# Nanobody mutations against a dinitrogenase iron-molybdenum cofactor biosynthesis domain

The target is a dinitrogenase iron-molybdenum cofactor biosynthesis domain-containing protein from Bacterioplanoides.

Target sequence: MKIAVASLNGETVCGQPGRCRTFILFDTDGFEVLEQENIEFSEDYVLQGFDPEKSHPVDKMDVLIASAIGEGLVNQLQQRDVIAVATNVKDAAEAAQRFLDGDLPIKDAKKKKKK

Starting nanobody, numbered sequentially along the chain: EVQLLESGGGLVQAGDSLRLSCAASGRTSRVYSMGWFRQAPGKEREFVAAILLLTGRTYYADSVKGRFTISRDNAKNTVYLQMNSLKPEDTAIYYCAAGRALRLSRLAREEEYHYWGQGTQVTVSS

Computed backbone of the complex, before any changes:
Amino acid sequence: MKIAVASLNGETVCGQPGRCRTFILFDTDGFEVLEQENIEFSEDYVLQGFDPEKSHPVDKMDVLIASAIGEGLVNQLQQRDVIAVATNVKDAAEAAQRFLDGDLPIKDAKKKKKK
Amino acid sequence: EVQLLESGGGLVQAGDSLRLSCAASGRTSRVYSMGWFRQAPGKEREFVAAILLLTGRTYYADSVKGRFTISRDNAKNTVYLQMNSLKPEDTAIYYCAAGRALRLSRLAREEEYHYWGQGTQVTVSS
Repeated sequence: MKIAVASLNGETVCGQPGRCRTFILFDTDGFEVLEQENIEFSEDYVLQGFDPEKSHPVDKMDVLIASAIGEGLVNQLQQRDVIAVATNVKDAAEAAQRFLDGDLPIKDAKKKKKK
Repeated sequence: EVQLLESGGGLVQAGDSLRLSCAASGRTSRVYSMGWFRQAPGKEREFVAAILLLTGRTYYADSVKGRFTISRDNAKNTVYLQMNSLKPEDTAIYYCAAGRALRLSRLAREEEYHYWGQGTQVTVSS
């Protein structure tokens, strides 16, 4: 299981994953984190407005975690067979491990129509 | 540790409907996918339908599309298989399975499922 966490500083979960270029990648066996790596996508690979017909590095992930995520990006990632979740858990490594354990608190995606 | 209990099997006539239930108990928070497989006498076990528990997205074998519907009730840790327009070819033992797959492309793979029920018999007479 591969988990991507949006992070500006390589330690804490951040919001706006659609505009974010920096992520922590957790490589796991589905139960434990095995490795982690900080990555930065080029500006051409920002998820907001990215061509749905073009391959994206996120396609290799099972789940993307952020502190907030818009319903539009949830739908975009769903088309790539990637689950998107939002959490108030601040520590990125904690968020990843608690997702594996099934006890990560999950927030609702931001909905345009309810505002 | 997850335990799965199927119910709702039985003997029906062709064209009838049945609803199967699978109740999960134990540490169900570790389960991300649930599905149904079936095995007819003398045949290999085959995929029927599955659902991603986090998103509600579903995946079906071609042989059951349009006739079967998988659904979930998160409050009861239960998934259902509504089987409509049943045919004699649907006769099998139906197994509930639970696993950790997060992608639709993996839901038909038996190796993605770590917990299995004992099965419930469905018999469709002509």

All structures and binding outcomes here are computed predictions, and none comes from an experiment.

## Threonine in place of Arg57, tyrosine in place of Arg103, arginine in place of Leu104

In the starting binder, Arg57 of CDR2 lies against target Gln78 and hydrogen-bonds to its backbone. Arg103 of CDR3 forms a salt bridge with target Asp62, rests on Asp81 and hydrogen-bonds to the backbone of Asp59 and Met61. Binder Leu104 hydrogen-bonds through its own backbone to target Asp81.

The sequence containing these mutations is predicted to bind far more loosely, and the starting design remains the current lead. The mutant has no reliable pose from which to read contacts. Removing a positive charge from an acidic patch is a plausible cause, though the other mutations may contribute.

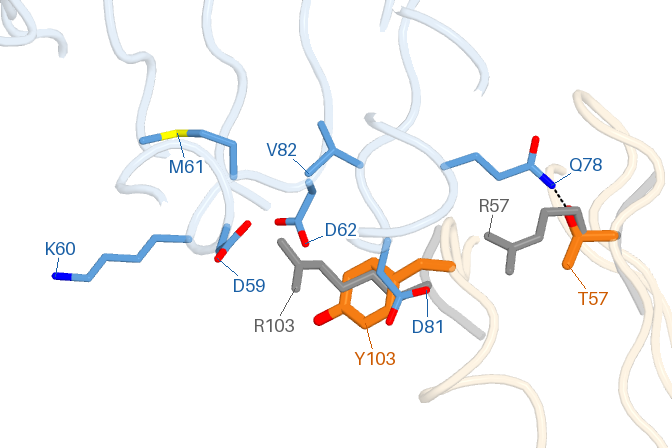
Tyrosine in place of Arg103 and threonine in place of Arg57 near target Asp62, Gln78 and Asp81, with old side chains gray, new ones orange and target residues blue. Each close-up shows one of several predicted models, with close polar atoms joined by dashes; some don't hold up in repeat predictions, and the text doesn't count them.

## Leucine in place of Ser29, phenylalanine in place of Tyr32, valine in place of Ser105

In CDR1, Ser29 only grazes target Asp101 and Gly102, while Tyr32 sits against target Met1 and hydrogen-bonds to the backbone of Phe99. Ser105 of CDR3 hydrogen-bonds to target Asp81.

The predicted call on this set is better, and it becomes the current lead. Phe32 gives up the hydrogen bond but packs against both target Met1 and Phe99. Leu29 and Val105 make only glancing contact, and binder Arg103 gains a hydrogen bond to the backbone of target Lys60. Nonpolar packing at position 32 may explain the gain, but no mutation is tested alone.

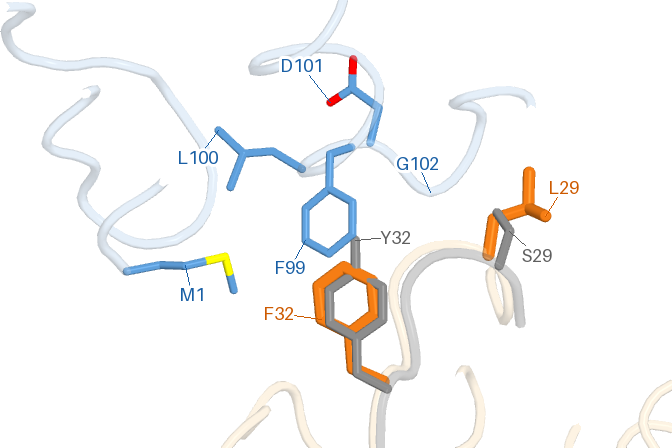
Phenylalanine in place of Tyr32 and leucine in place of Ser29, with target Met1, Phe99, Asp101 and Gly102.

## Phenylalanine in place of Leu54, leucine in place of Arg103, phenylalanine in place of Leu104

Leu54 of CDR2 rests on target Phe99. Binder Arg103 pairs with target Asp62 and bonds to the backbone of Asp59, Lys60, Met61 and Asp81, while binder Leu104 keeps its backbone bond to Asp81.

Note on this trio: predicted binding goes down sharply, so the current lead stays. No dependable complex emerges. Leucine at 103 offers neither a charge nor side-chain hydrogen bonds, which probably matters, and the added rings may also crowd the interface.

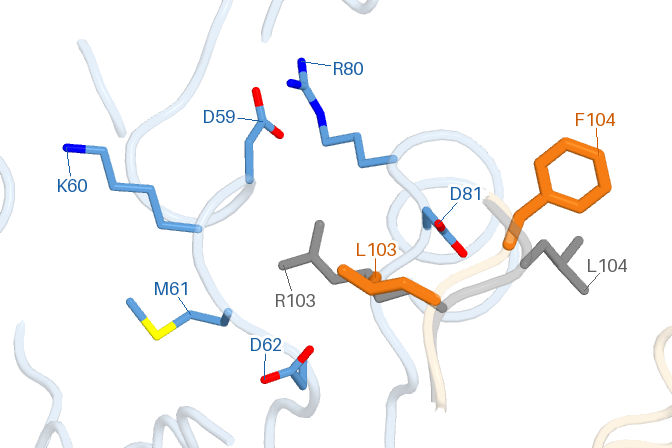
Leucine in place of Arg103 and phenylalanine in place of Leu104, laid onto the lead's pose beside target Asp59, Asp62 and Asp81.

## Threonine in place of Leu29, glutamate in place of Arg30, glycine in place of Leu52

Binder Leu29 brushes target Asp101 and Gly102, and its CDR1 neighbor Arg30 forms a salt bridge with Asp101. Leu52 of CDR2 just reaches target Ile83.

The predicted outcome is a large loss of binding, and the mutations are dropped. The mutant cannot be placed on the target with any certainty. Glutamate would turn the attraction to target Asp101 into repulsion, and glycine could loosen CDR2.

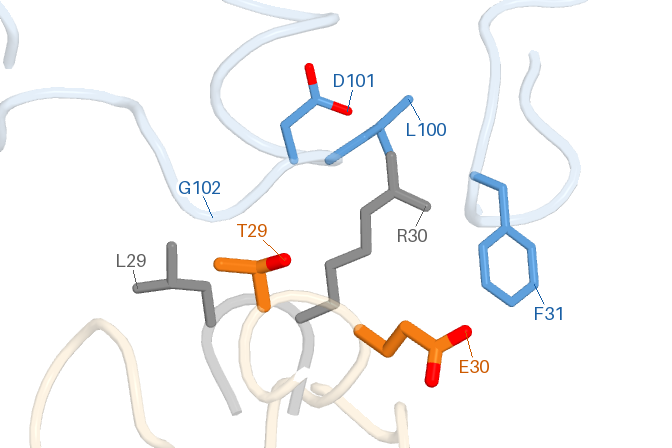
Glutamate in place of Arg30 and threonine in place of Leu29, with target Phe31, Asp101 and Gly102.

## Phenylalanine in place of Leu54, phenylalanine in place of Arg103, arginine in place of Val105

Binder Leu54 contacts target Phe99, Arg103 engages target Asp62 and the nearby backbone, and Val105 skims target Asp81.

When you put these mutations into the binder, predicted affinity falls steeply, and the current lead is kept. The pose is unresolved. An arginine at 105 apparently cannot make up for the one removed at 103, although the ring at 54 may share the blame.

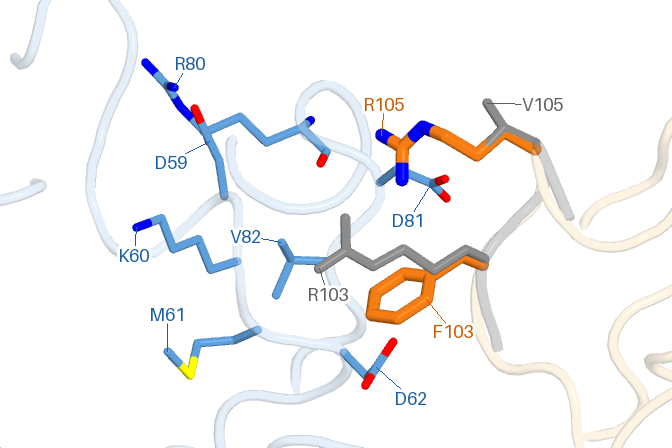
Phenylalanine in place of Arg103 and arginine in place of Val105, overlaid on the lead's pose near target Asp62 and Asp81.

## Histidine in place of Leu29, isoleucine in place of Leu54, proline in place of Leu102

Binder Leu29 lies at the edge of target Asp101 and Gly102, and Leu54 touches target Phe99. Leu102 of CDR3 nestles among target Met1, Asp62, Ile83 and Phe99.

The sequence containing these mutations is expected to bind much more loosely and is not carried forward. His29 packs against target Gly102, and Ile54 still meets Phe99. Pro102 keeps target Met1 and Asp62 but loses Ile83 and Phe99, while binder Arg103 loses its bond to target Lys60. Proline is the likeliest cause, since it reaches less far and constrains the loop.

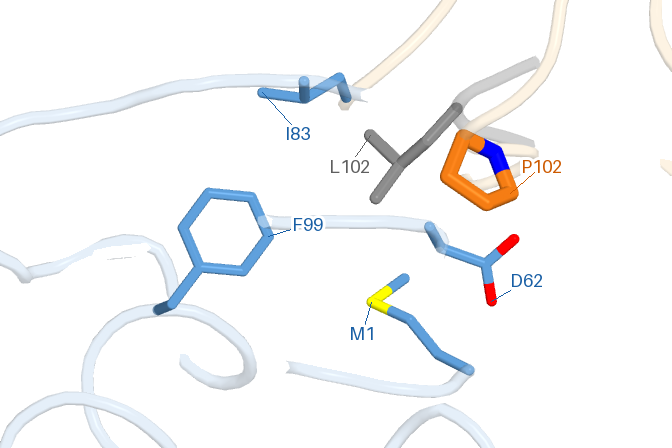
Proline in place of Leu102, with target Met1, Asp62, Ile83 and Phe99.

## Valine in place of Arg57, alanine in place of Arg100, methionine in place of Leu104

Binder Arg57 bonds to the backbone of target Gln78, and Leu104 uses its backbone to bond to target Asp81. Arg100 of CDR3 lies on target Phe31 and hydrogen-bonds to the backbone of target Gly30 and Leu100.

The computed call is far worse, leaving the current lead in place. No trustworthy pose is found. Valine and alanine lack arginine's reach and hydrogen-bond donors, so the binder probably loses its hold at separate sites.

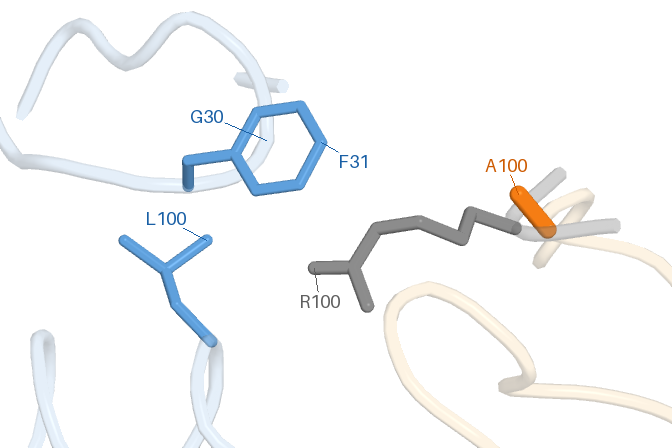
Alanine in place of Arg100, with target Gly30, Phe31 and Leu100.

## Lysine in place of Arg103

Binder Arg103 forms the salt bridge with target Asp62 and hydrogen-bonds to the backbone of Asp59, Lys60, Met61 and Asp81.

Note on this lone mutation: predicted binding goes up, and the mutant becomes the current lead. Lys103 keeps the backbone bonds to target Asp59, Met61 and Asp81 and packs against Asp62 and Asp81, without the salt bridge or the Lys60 bond. Binder Val105 gains a backbone hydrogen bond to target Asp81. Lysine's compact charged tip may fit among the backbone oxygens more easily, letting the loop settle.

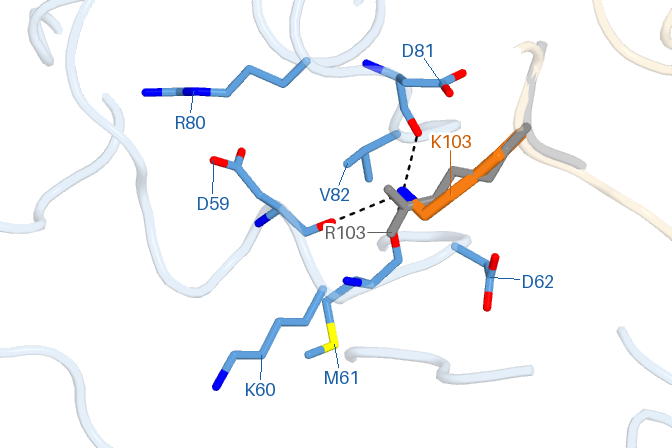
Lysine in place of Arg103, with target Asp59, Met61, Asp62 and Asp81.

## Leucine in place of Phe32

Binder Phe32 packs against target Met1 and Phe99.

The predicted outcome is a loss of binding, so phenylalanine stays. Leu32 scarcely reaches target Met1 and no longer packs on Phe99. In CDR3, Leu104 gains packing against target Asp81, while Val105 loses its backbone bond to it. Being nonpolar seems insufficient at position 32, as leucine is probably too short to span the gap.

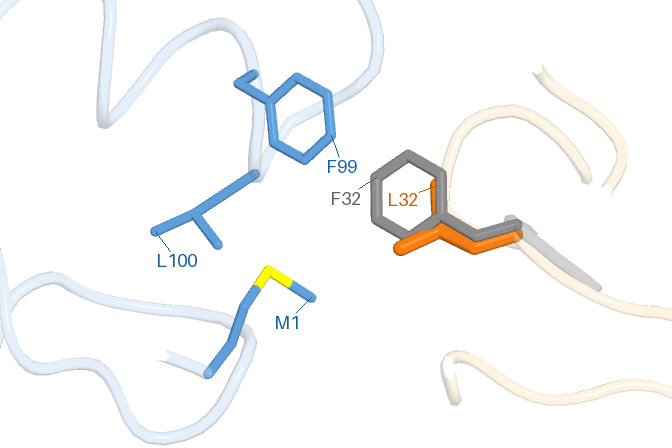
Leucine in place of Phe32, with target Met1, Phe99 and Leu100.

## Lysine in place of Arg30, glutamate in place of Lys103, leucine in place of Arg106

Binder Arg30 pairs with target Asp101 and bonds to the backbone of Phe31. Binder Lys103 bonds to the backbone of target Asp59, Met61 and Asp81, and Arg106 of CDR3 lightly touches target Asp62.

When you put this set into the binder, modelled affinity drops a long way, and the current lead stands. No convincing binding mode remains. Glutamate at 103 would face aspartates and backbone oxygens, making repulsion a likely cause, and losing Arg106 removes more positive charge nearby.

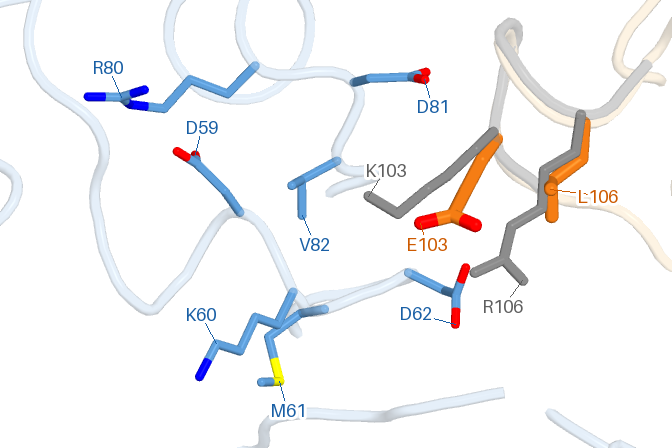
Glutamate in place of Lys103 and leucine in place of Arg106, laid onto the lead's pose by target Asp59, Asp62 and Asp81.

## Lysine in place of Arg30, asparagine in place of Phe32, phenylalanine in place of Leu102

Binder Arg30 holds target Asp101 and Phe31. Binder Phe32 and Leu102 both press on target Met1 and Phe99, and Leu102 also meets Asp62 and Ile83.

The sequence containing these mutations is predicted to bind far less tightly and is set aside. Its pose is too uncertain to interpret. Asparagine may be too short at 32 and phenylalanine too bulky at 102, and the effect of Lys30 cannot be separated from theirs.

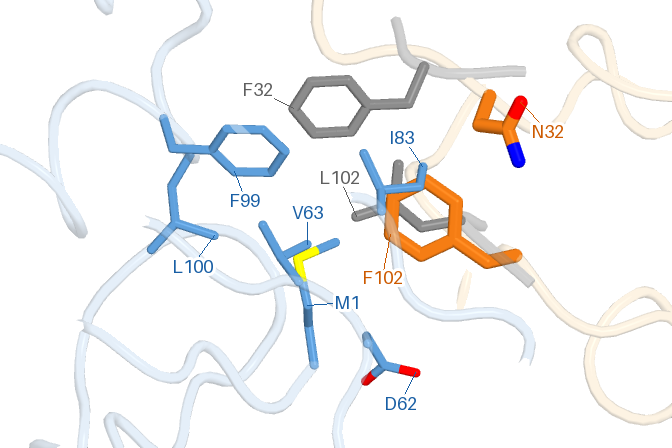
Phenylalanine in place of Leu102 and asparagine in place of Phe32, with target Met1, Asp62, Ile83 and Phe99.

## Serine in place of Leu29, arginine in place of Phe32, serine in place of Val105

In the current lead, Leu29 rests on target Gly102, Phe32 on target Met1 and Phe99, and the backbone of Val105 bonds to target Asp81.

The predicted call is better, making this mutant the current lead. Ser29 hydrogen-bonds to the backbone of target Asp101. Arg32 packs against target Phe99 and bonds to its backbone, and Ser105 bonds to target Asp81 through both backbone and side chain. Binder Arg100 loses its bond to target Leu100. The new polar contacts probably outweigh that loss, though the credit cannot be divided among them.

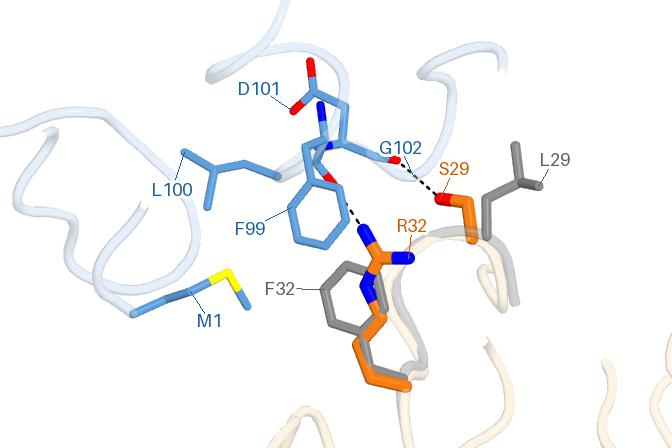
Arginine in place of Phe32 and serine in place of Leu29, with target Met1, Phe99, Asp101 and Gly102.

## Phenylalanine in place of Arg32, tryptophan in place of Leu102, asparagine in place of Leu104

Binder Arg32 packs against and bonds to target Phe99, Leu102 sits among target Met1, Asp62, Ile83 and Phe99, and Leu104 makes a backbone bond to target Asp81.

Note on these mutations: expected binding goes down heavily, and they are discarded. Phe32 packs only on target Met1. Trp102 keeps target Met1, Asp62 and Ile83 and adds a hydrogen bond to Asp62, but loses Phe99. Asn104 preserves the backbone bond.

Binder Lys103 gains a salt bridge with target Asp62 but loses its bond to Asp59, while binder Ser29 and Thr55 let go of target Asp101 and Ile83, respectively. Such scattered changes suggest that the large ring shifts the binder.

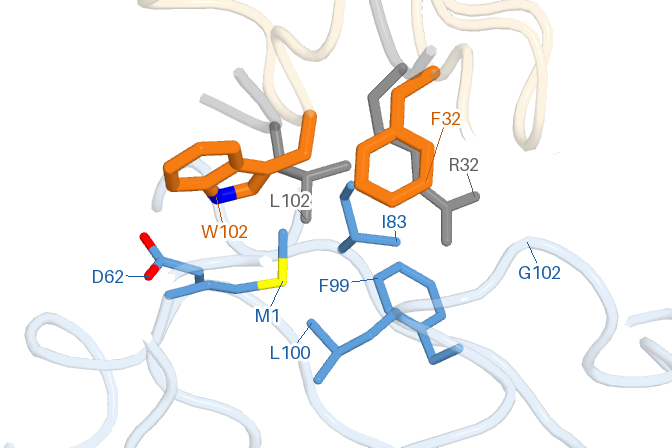
Tryptophan in place of Leu102 and phenylalanine in place of Arg32, with target Met1, Asp62, Ile83 and Phe99.

## Asparagine in place of Ser29, asparagine in place of Arg30, glycine in place of Leu54

Binder Ser29 bonds to the backbone of target Asp101. Arg30 forms a salt bridge with that aspartate and packs against target Phe31, and Leu54 lies on target Phe99.

The computed outcome is a severe loss of binding, so the current lead is unchanged. No credible pose results. Asparagine cannot form the salt bridge and glycine has no side chain to pack, so both CDR1 and CDR2 probably lose grip.

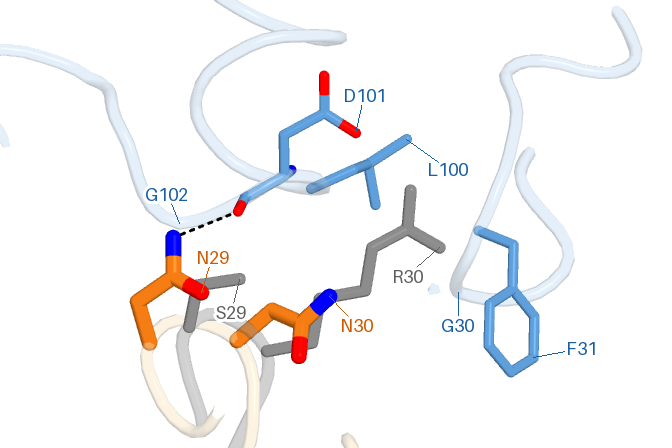
Asparagine in place of both Arg30 and Ser29, with target Phe31, Asp101 and Gly102.

## Histidine in place of Arg32, arginine in place of Lys103, alanine in place of His114

Binder Arg32 engages target Phe99, and Lys103 bonds to the backbone of target Asp59, Met61 and Asp81. His114 of CDR3 has no consistent contact with the target.

When you put these mutations into the binder, predicted affinity falls markedly, and the current lead is retained. His32 only grazes target Met1 and Phe99. Arg103 restores the salt bridge with target Asp62 but lacks the backbone bond to Asp81, and Ala114 stays out of contact. Weaker contact at 32 and the return to arginine at 103 probably both cost binding, and an indirect effect of Ala114 is possible.

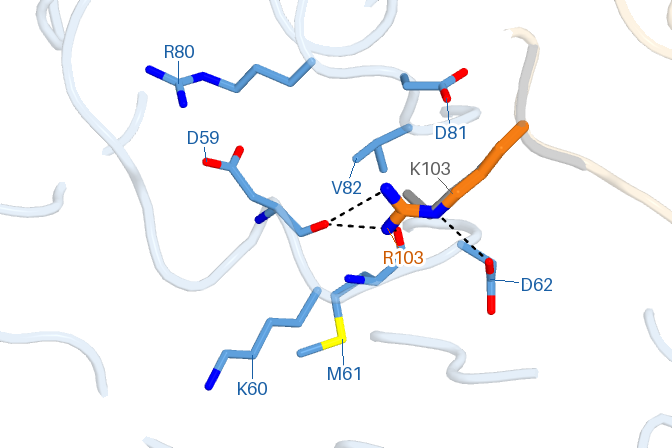
Arginine in place of Lys103, with target Asp59, Met61, Asp62 and Asp81.

## What the predictions favor

The best design is predicted to bind far better than the start, with a confidently modelled interface. Since positions 29 and 105 return to serine, it differs only by arginine in place of Tyr32 and lysine in place of Arg103.

Final sequence: EVQLLESGGGLVQAGDSLRLSCAASGRTSRVRSMGWFRQAPGKEREFVAAILLLTGRTYYADSVKGRFTISRDNAKNTVYLQMNSLKPEDTAIYYCAAGRALKLSRLAREEEYHYWGQGTQVTVSS

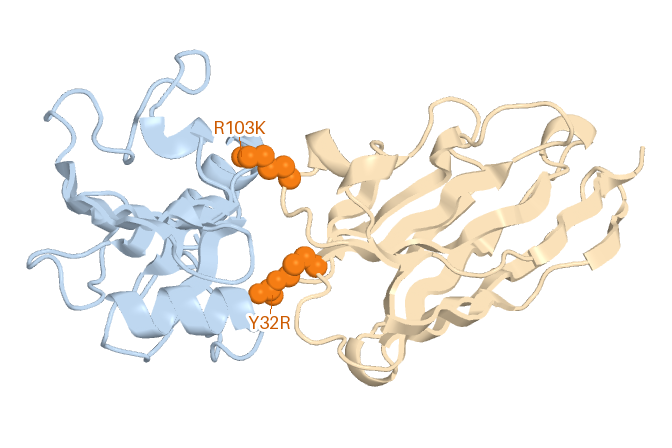
The final complex, with the target pale blue, the binder pale orange and side chains that differ from the start as orange spheres.

At the target's acidic patch around Asp59, Asp62 and Asp81, the predictions favor a positive hydrogen-bond donor at binder position 103, with lysine ahead of arginine. The backbone of binder Leu104 and Ser105, along with the serine hydroxyl, secures target Asp81.

At target Met1, Ile83 and Phe99, they favor leucine at binder position 102, flanked by Leu54 and Thr55. Position 32 appears to need a side chain that reaches target Phe99, and arginine both packs and hydrogen-bonds there. Around this core, binder Ser29 and Arg30 hold target Asp101, Arg57 holds Gln78, and Arg100 rests on Phe31.

The predictions disfavor neutral or acidic residues at binder positions 30 and 103, proline or aromatic rings at 102, shorter side chains at 32, 57 and 100, and glycine at 52 or 54. Most of these warnings come from combined mutations, and only lysine at 103 and leucine at 32 are tested alone.